The target was the low molecular weight protein arginine phosphatase from a Clostridiaceae bacterium.

Target sequence: MKILFVCTGNTCRSYMAETLLKEYIRKAEESDLIPQNAIKVESAGLFVVEDTANKKAISVMEEEFGINTETHSARQITRKLIEDSDLILTMTNGHKRAILDTYPVYKGKIYTLLEYAFPEATVVDIQDPYRGDRQDYIESAVSINNAIKSMFYKLIEELEK

Starting minibinder: MLKKALKEALEIALDIADKYGPEKVVVEIGEYRFIFYKMEEYYRIEAFSPDFPEPKLFYYPPN

Predicted structure:
């Protein structure tokens, strides 16, 4: 199973989502809850103009979540990335619409993160922390983490099918 | 080069869209030609250059 997180720049929200889900997967692999390499996680951006993750996003992952991160390379989304992914999770409805308007054939595997994690929720957007302060990044990271924590059982159930 | 030109083109296109409200803005920077299409919740961007055979696609949602 391959999961793709998408935001605008691939330096903040989708980077943090990838980082957080990778840590949930790592722990589940260590406790034999899932097979090794059963779930792969990547991220991409719709408008990539920076090469690496934002320093505030890195700091929040390391200092607030205790996750040692690898160097991140920001990556422009492509049709092949979408095609090769089993599940695509966008940070906002605007991201989702941009992909679906261009590639409507893939509508069955594209959701916002919040609507996938919380099907009854009316709020479907993760706030953009870009140009914000550290607290803005923490708030986005916490929102992302809550959604990933909630949906993790859905991912495990999809593996068992 | 492309990333810097794209960033500059976006700033110009957003300024034009804010003042005049066109559905399509064309911006040329160096060898690059960018076409910005105003969609309902984002801009679709086509980047053209002699250096690549097909346009490259970018999407700028405001949020």
């Amino acid at each position: 199973m391959k999961i793709l997180f998408v935001c605008t720049g691939n330096t903040c929200r989708s980077y943090m989502a990838e980082t957080l889900l990778k840590e949930y997967i790592r722990k589940a692999e260590e406790s034999d809850l899932i097979p090794q390499n059963a779930i792969k996680v990547e991220s991409a951006g719709l408008f990539v103009v920076e090469d690496t993750a934002n320093k505030k996003a890195i700091s929040v992952m390391e200092e607030e979540f205790g996750i040692n991160t690898e160097t991140h390379s920001a990556r422009q989304i492509t049709r092949k990335l979408i095609e090769d992914s089993d599940l695509i999770l966008t940070m906002t409805n605007g991201h989702k619409r941009a992909i679906l308007d261009t590639y409507p054939v893939y509508k069955g595997k594209i959701y916002t993160l919040l609507e996938y994690a919380f099907p009854e929720a009316t709020v479907v957007d993760i706030q953009d922390p870009y140009r914000g302060d550290r607290q803005d990044y923490i708030e986005s990271a916490v929102s992302i983490n809550n959604a990933i924590k909630s949906m993790f059982y859905k991912l495990i159930e999809e593996l068992e099918k | 080069m492309l990333k810097k030109a794209l960033k500059e083109a976006l700033e110009i296109a957003l300024d034009i869209a804010d003042k005049y409200g066109p559905e399509k803005v064309v911006v040329e920077i160096g060898e690059y030609r960018f076409i910005f299409y105003k969609m309902e919740e984002y801009y679709r961007i086509e980047a053209f250059s002699p250096d690549f055979p097909e346009p490259k696609l970018f999407y700028y949602p405001p949020n």

The structures described here were modeled, so every effect on binding should be read as a prediction rather than a measurement.

The first mutant combined K to H at position 7, E to Y at position 41 and Y to W at position 42. K7, in the binder's first helix, had lain against the target's V49 and paired with E50. In a binder loop, E41 had formed a salt bridge with the target's R97, while Y42 touched A98 and hydrogen-bonded to D101. The predicted effect was strongly negative, and no reliable complex emerged. Losing two salt bridges may have mattered, but no single substitution could be blamed.

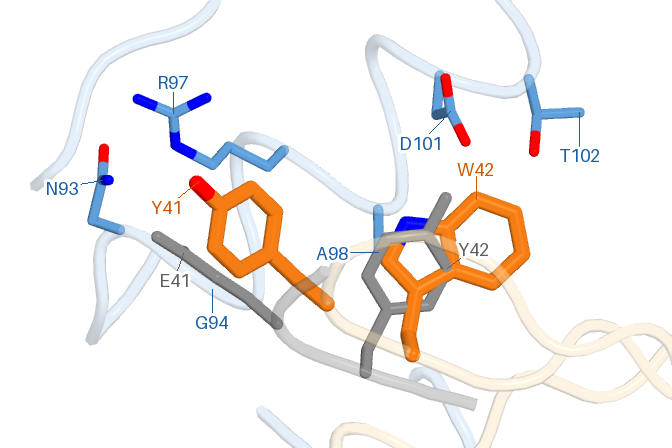
Y to W at position 42 and E to Y at position 41 near the target's R97, A98 and D101, with old side chains gray, new ones orange and target residues blue. In every panel, a dashed line is a polar contact in that particular model; the description keeps to bonds found in a majority of the models.

Y to I at position 59 altered the binder's fourth strand, where the tyrosine had contacted the target's L46, A98 and T102, hydrogen-bonding to T102 and, backbone to backbone, to L46. This too had a large negative predicted effect and left the binding mode uncertain. Isoleucine probably could not span the same surface, and it has no hydroxyl for T102.

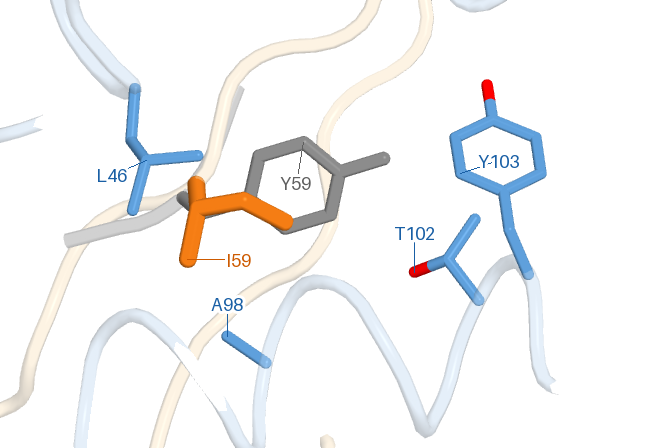
Y to I at position 59, with the target's L46, A98 and T102.

Next came K to I at position 3, I to M at position 45 and F to H at position 58. K3 had touched the target's V49 and paired with D51; I45 and F58, on neighboring strands, had both rested on the target's F47, with F58 also reaching Q76. The predicted effect was sharply negative, with no trustworthy placement of the binder. A lost charge pair and disturbed packing around F47 were both plausible causes.

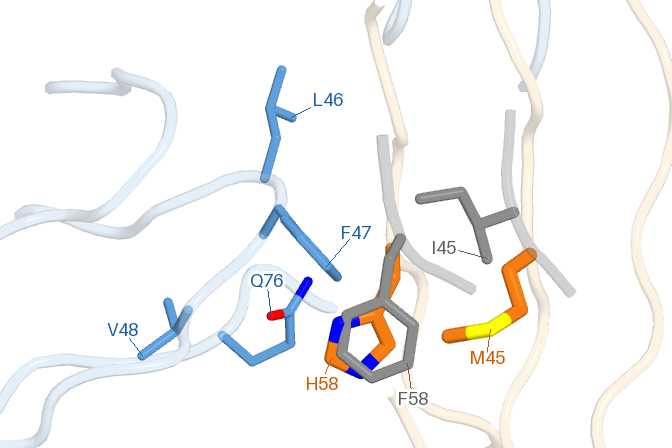
F to H at position 58 and I to M at position 45, beside the target's F47 and Q76.

L to F at position 10 enlarged a first-helix residue that touched the target's F47. The predicted effect was neutral, and the starting sequence remained the working design. The new ring also met F47, suggesting that either hydrophobic side chain would serve.

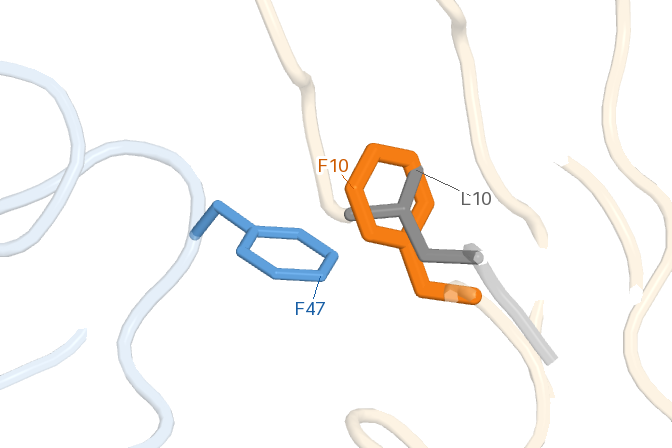
L to F at position 10, with the target's F47.

P to K at position 61 replaced a loop residue nestled against the target's T8, L46 and H95. Here the predicted effect was negative, and the complex could not be modeled with confidence. A long, charged side chain may have fitted poorly where a compact one had sat.

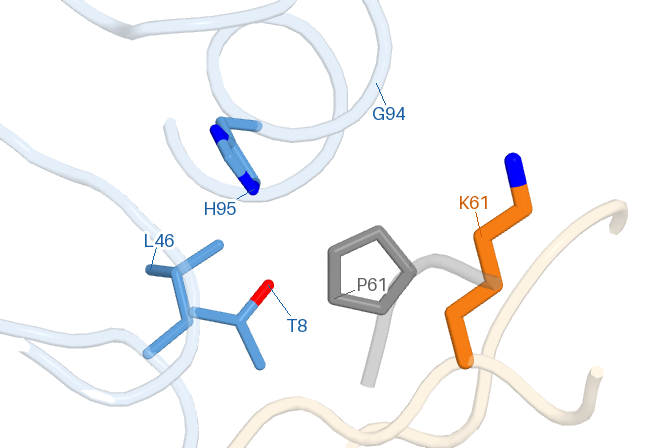
P to K at position 61, among the target's T8, L46, G94 and H95.

F to L at position 58 removed the ring lying against the target's F47 and Q76. The predicted effect was negligible, so it was not kept. Leucine preserved both contacts, implying that hydrophobic bulk could do the job without aromaticity.

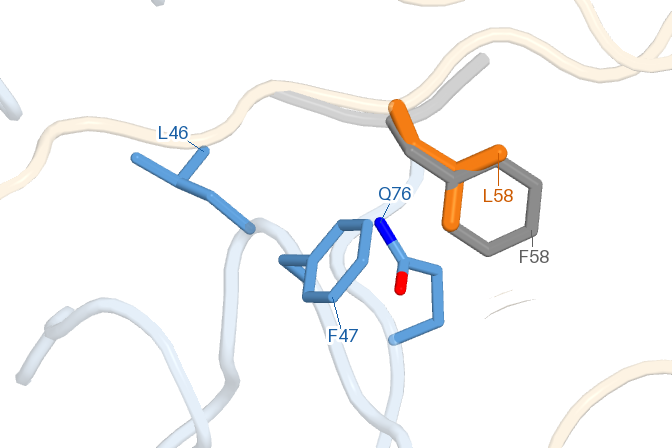
F to L at position 58, with the target's F47 and Q76.

Another mutant paired E to Y at position 41 with Y to H at position 42, changing the partners of the target's R97, A98 and D101. Its predicted effect was neutral, and the working design stood. Both new rings packed against those same residues, but the R97 salt bridge and D101 hydrogen bond disappeared. Apparently neither was essential.

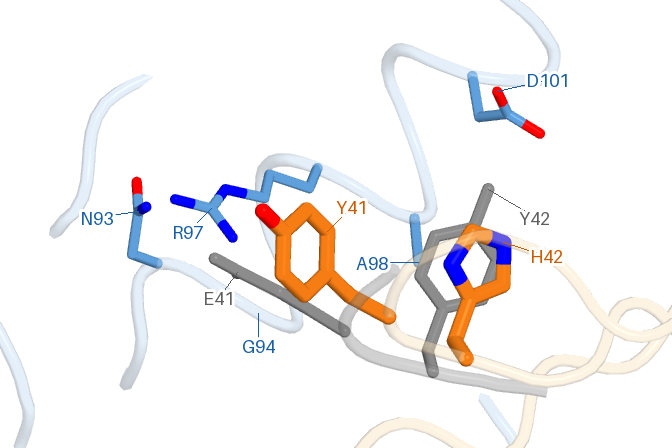
Y to H at position 42 and E to Y at position 41, facing the target's R97, A98 and D101.

L to K at position 6 changed a first-helix residue in contact with the target's F47 and V49. The predicted effect was positive, and this became the working design. Lysine retained both contacts and added hydrogen bonds to the target's Q76 and the backbone of V48, though some hydrogen bonds elsewhere were lost. Its hydrocarbon stem probably stood in for leucine while its amine reached polar groups bordering the patch.

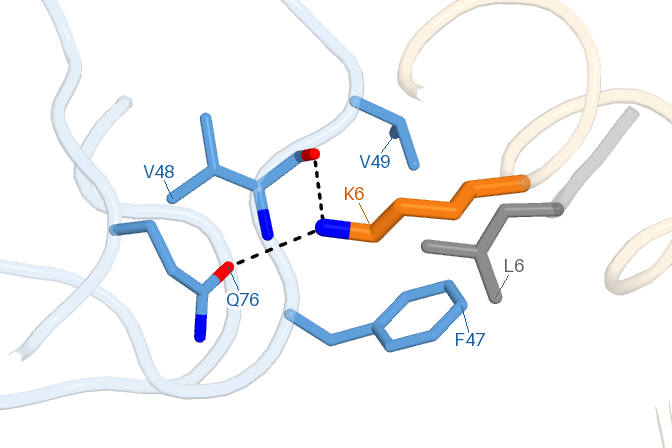
L to K at position 6, with the target's F47, V48, V49 and Q76.

On that background, F to A at position 58 trimmed the side chain that met the target's F47 and Q76. This had a negative predicted effect. Alanine still touched F47 but no longer reached Q76; since leucine had been tolerated, the position seemed to need a certain volume.

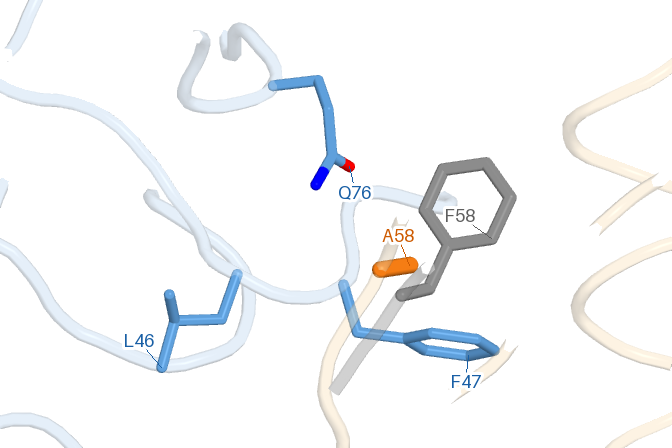
F to A at position 58, near the target's F47 and Q76.

Y to A at position 42 removed a ring then resting on the target's R97 and A98. Again the predicted effect was negative. Alanine made no lasting contact, suggesting that a larger side chain was needed to reach this target helix.

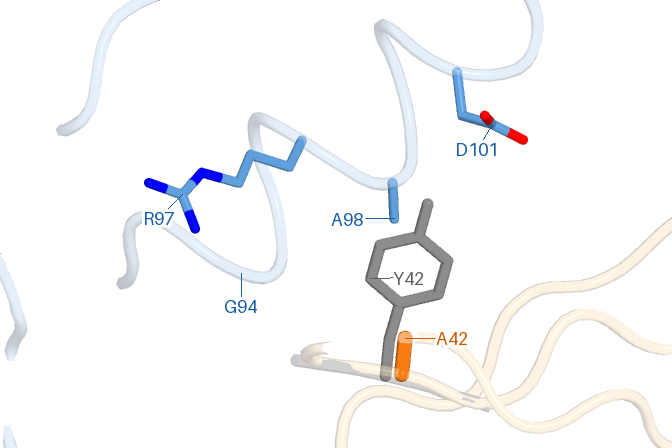
Y to A at position 42, opposite the target's R97, A98 and D101.

K to E at position 24 was tested with P to V at position 61. K24, in the binder's first strand, had no persistent target contact; P61 had touched the target's T8, L46, G94 and H95, with a backbone hydrogen bond to T8. The predicted effect was strongly positive, and both were carried forward. V61 kept that bond and the G94 and H95 contacts, while the binder's N63 gained a hydrogen bond to the backbone of the target's D128. Valine may have let the tail settle better while remaining compact. E24 stayed off the interface, but its contribution could not be separated.

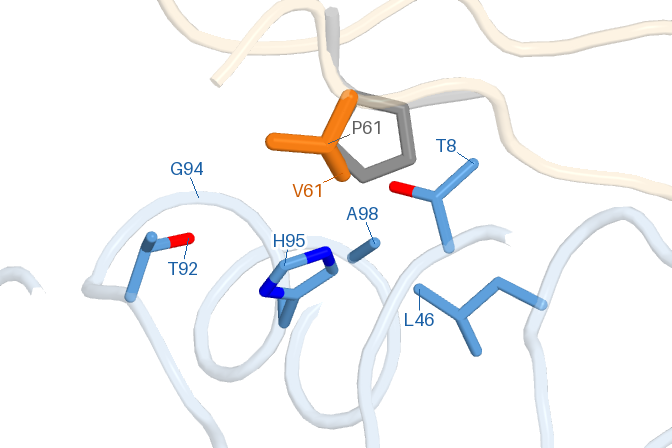
P to V at position 61, with the target's T8, G94 and H95.

Y to W at position 42 was then tried alone, replacing a tyrosine that touched the target's R97 and A98 and hydrogen-bonded to D101. With a neutral predicted effect, it was not adopted. Tryptophan covered all three without the hydrogen bond, consistent with ring packing mattering more than the hydroxyl.

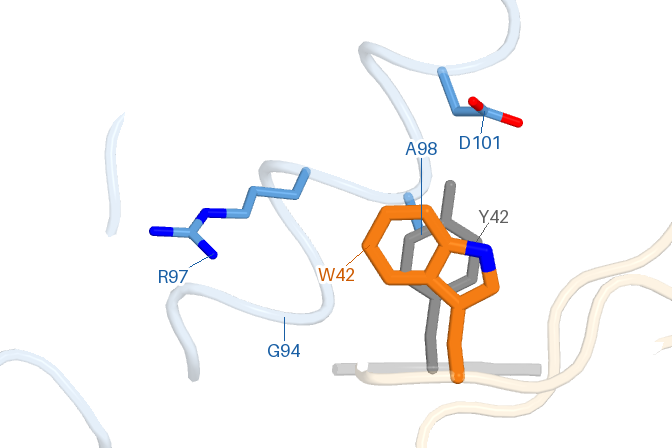
Y to W at position 42, against the target's R97, A98 and D101.

The next mutant brought together K to D at position 7, L to F at position 10 and E to D at position 41. K7 had contacted the target's V49 and E50, L10 had touched F47, and E41 by now lay against G94, hydrogen-bonded to N93. The predicted effect was strongly negative. D7 kept V49 but lost the salt bridge, F10 kept F47, and D41 traded its contacts for a salt bridge with R97. Repulsion between D7 and the target's E50 was a plausible cause, though untested alone.

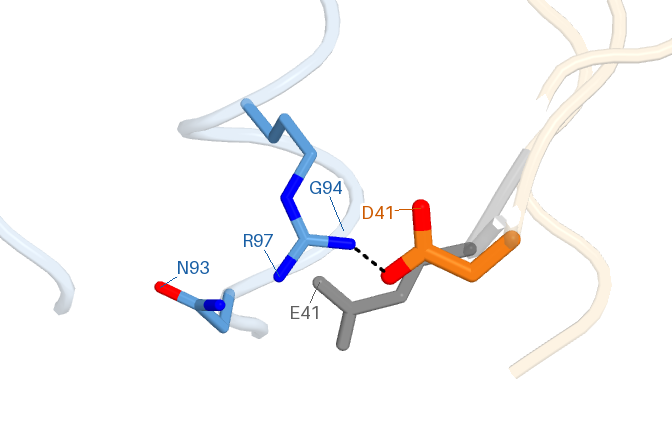
E to D at position 41, near the target's N93, G94 and R97.

K to R at position 7 exchanged the basic residue that touched the target's V49 and paired with E50. The predicted effect was essentially nil, and lysine stayed. Arginine kept both interactions and added a hydrogen bond to the V49 backbone, perhaps too exposed to solvent to count for much.

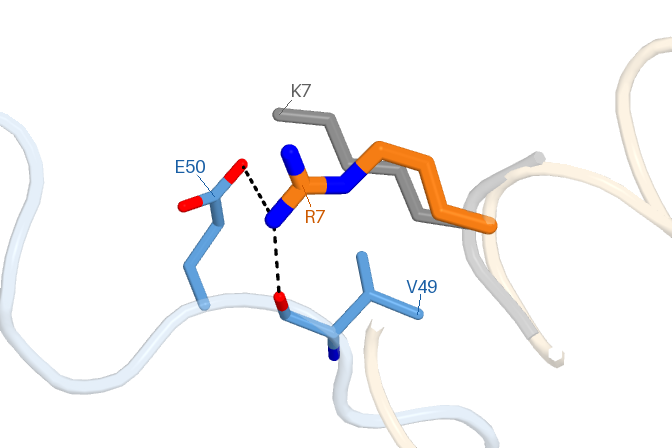
K to R at position 7, with the target's V49 and E50.

K to Q at position 7 came with P to V at position 22 and I to V at position 45. K7 had engaged the target's V49 and E50, I45 had touched F47, and P22 sat in a loop without steady target contact. The predicted effect was positive, and all three entered the working design. Q7 kept V49 without the salt bridge, V22 stayed clear of the target, and V45 kept F47, which the binder's Y60 now also touched. Packing around F47 may have improved, but the contacts did not single out a cause.

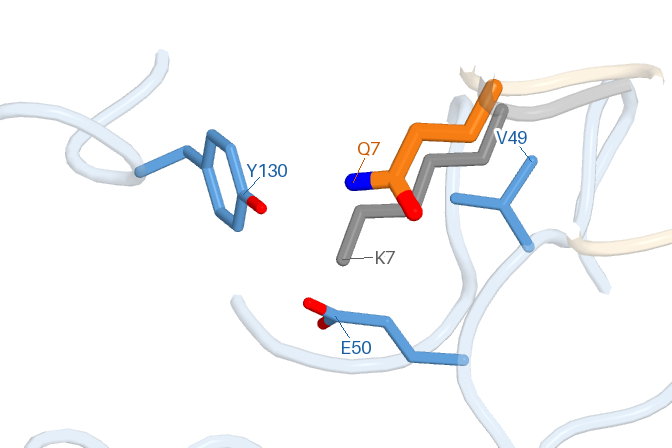
K to Q at position 7, beside the target's V49 and E50.

Q to H at position 7, V to P at position 45 and F to L at position 58 followed, changing one contact with the target's V49 and two with F47. The predicted effect was heavily negative, and no dependable complex formed. Proline, lacking a backbone NH, may have disrupted the third strand. Histidine at position 7 had also appeared in the first mutant and remained a suspect, whereas L58 alone had earlier been tolerated.

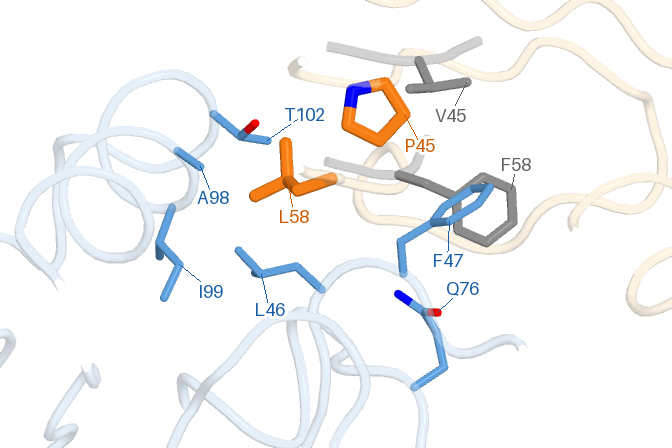
F to L at position 58 and V to P at position 45, with the target's L46, F47 and Q76.

V to T at position 26 was combined with Y to F at position 59. V26, in the first strand, made no sustained target contact, while Y59 lay against the target's L46, A98 and T102. The predicted effect was negative. F59 preserved the packing and the backbone bond to L46 but lost the hydrogen bond to T102, and the binder's N63 lost its bonds to the target's R13 and D128. The missing hydroxyl was a likely reason, although T26 could have unsettled the fold.

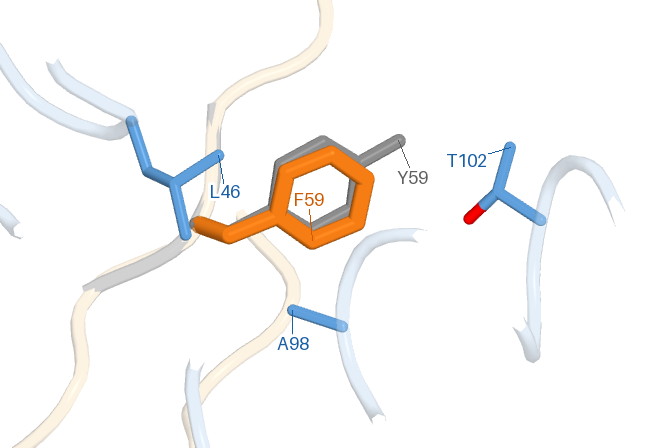
Y to F at position 59, with the target's L46, A98 and T102.

The best design overall was thus the fifteenth mutant, carrying K6, Q7, V22, E24, V45 and V61. Relative to the start, the predicted effect was strongly positive, and the interface was modeled with confidence.

Final sequence: MLKKAKQEALEIALDIADKYGVEEVVVEIGEYRFIFYKMEEYYRVEAFSPDFPEPKLFYYVPN

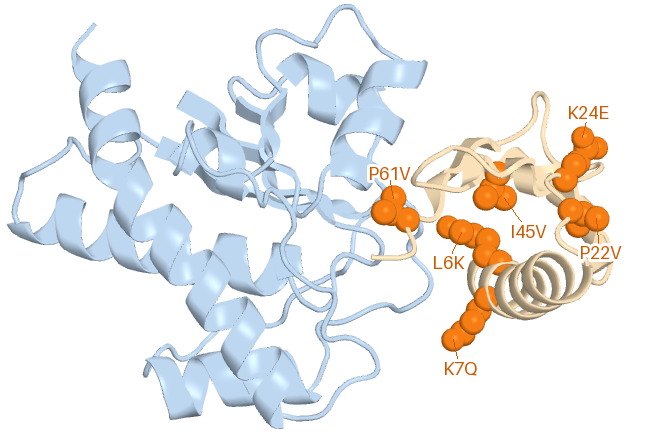
The final complex, with the target pale blue, the binder pale orange and side chains that differ from the start shown as orange spheres.

Overall, the predictions favored surrounding the target's F47 with hydrophobic side chains at binder positions 10, 45, 58 and 60, with at least leucine's bulk at 58. At the edge of that patch they favored lysine at 6, for both packing and hydrogen bonds. Against the target's helix from R97 to T102, they favored tyrosine at 59 and a ring at 42, while compact valine at 61 suited G94 and H95. The binder's K3 remained paired with the target's D51, but salt bridges from positions 7 and 41 appeared dispensable. The predictions argued against alanine at 42 or 58, isoleucine at 59 and lysine at 61. Less certainly, because they came only in combinations, aspartate or histidine at 7, proline at 45 and phenylalanine at 59 also looked worth avoiding.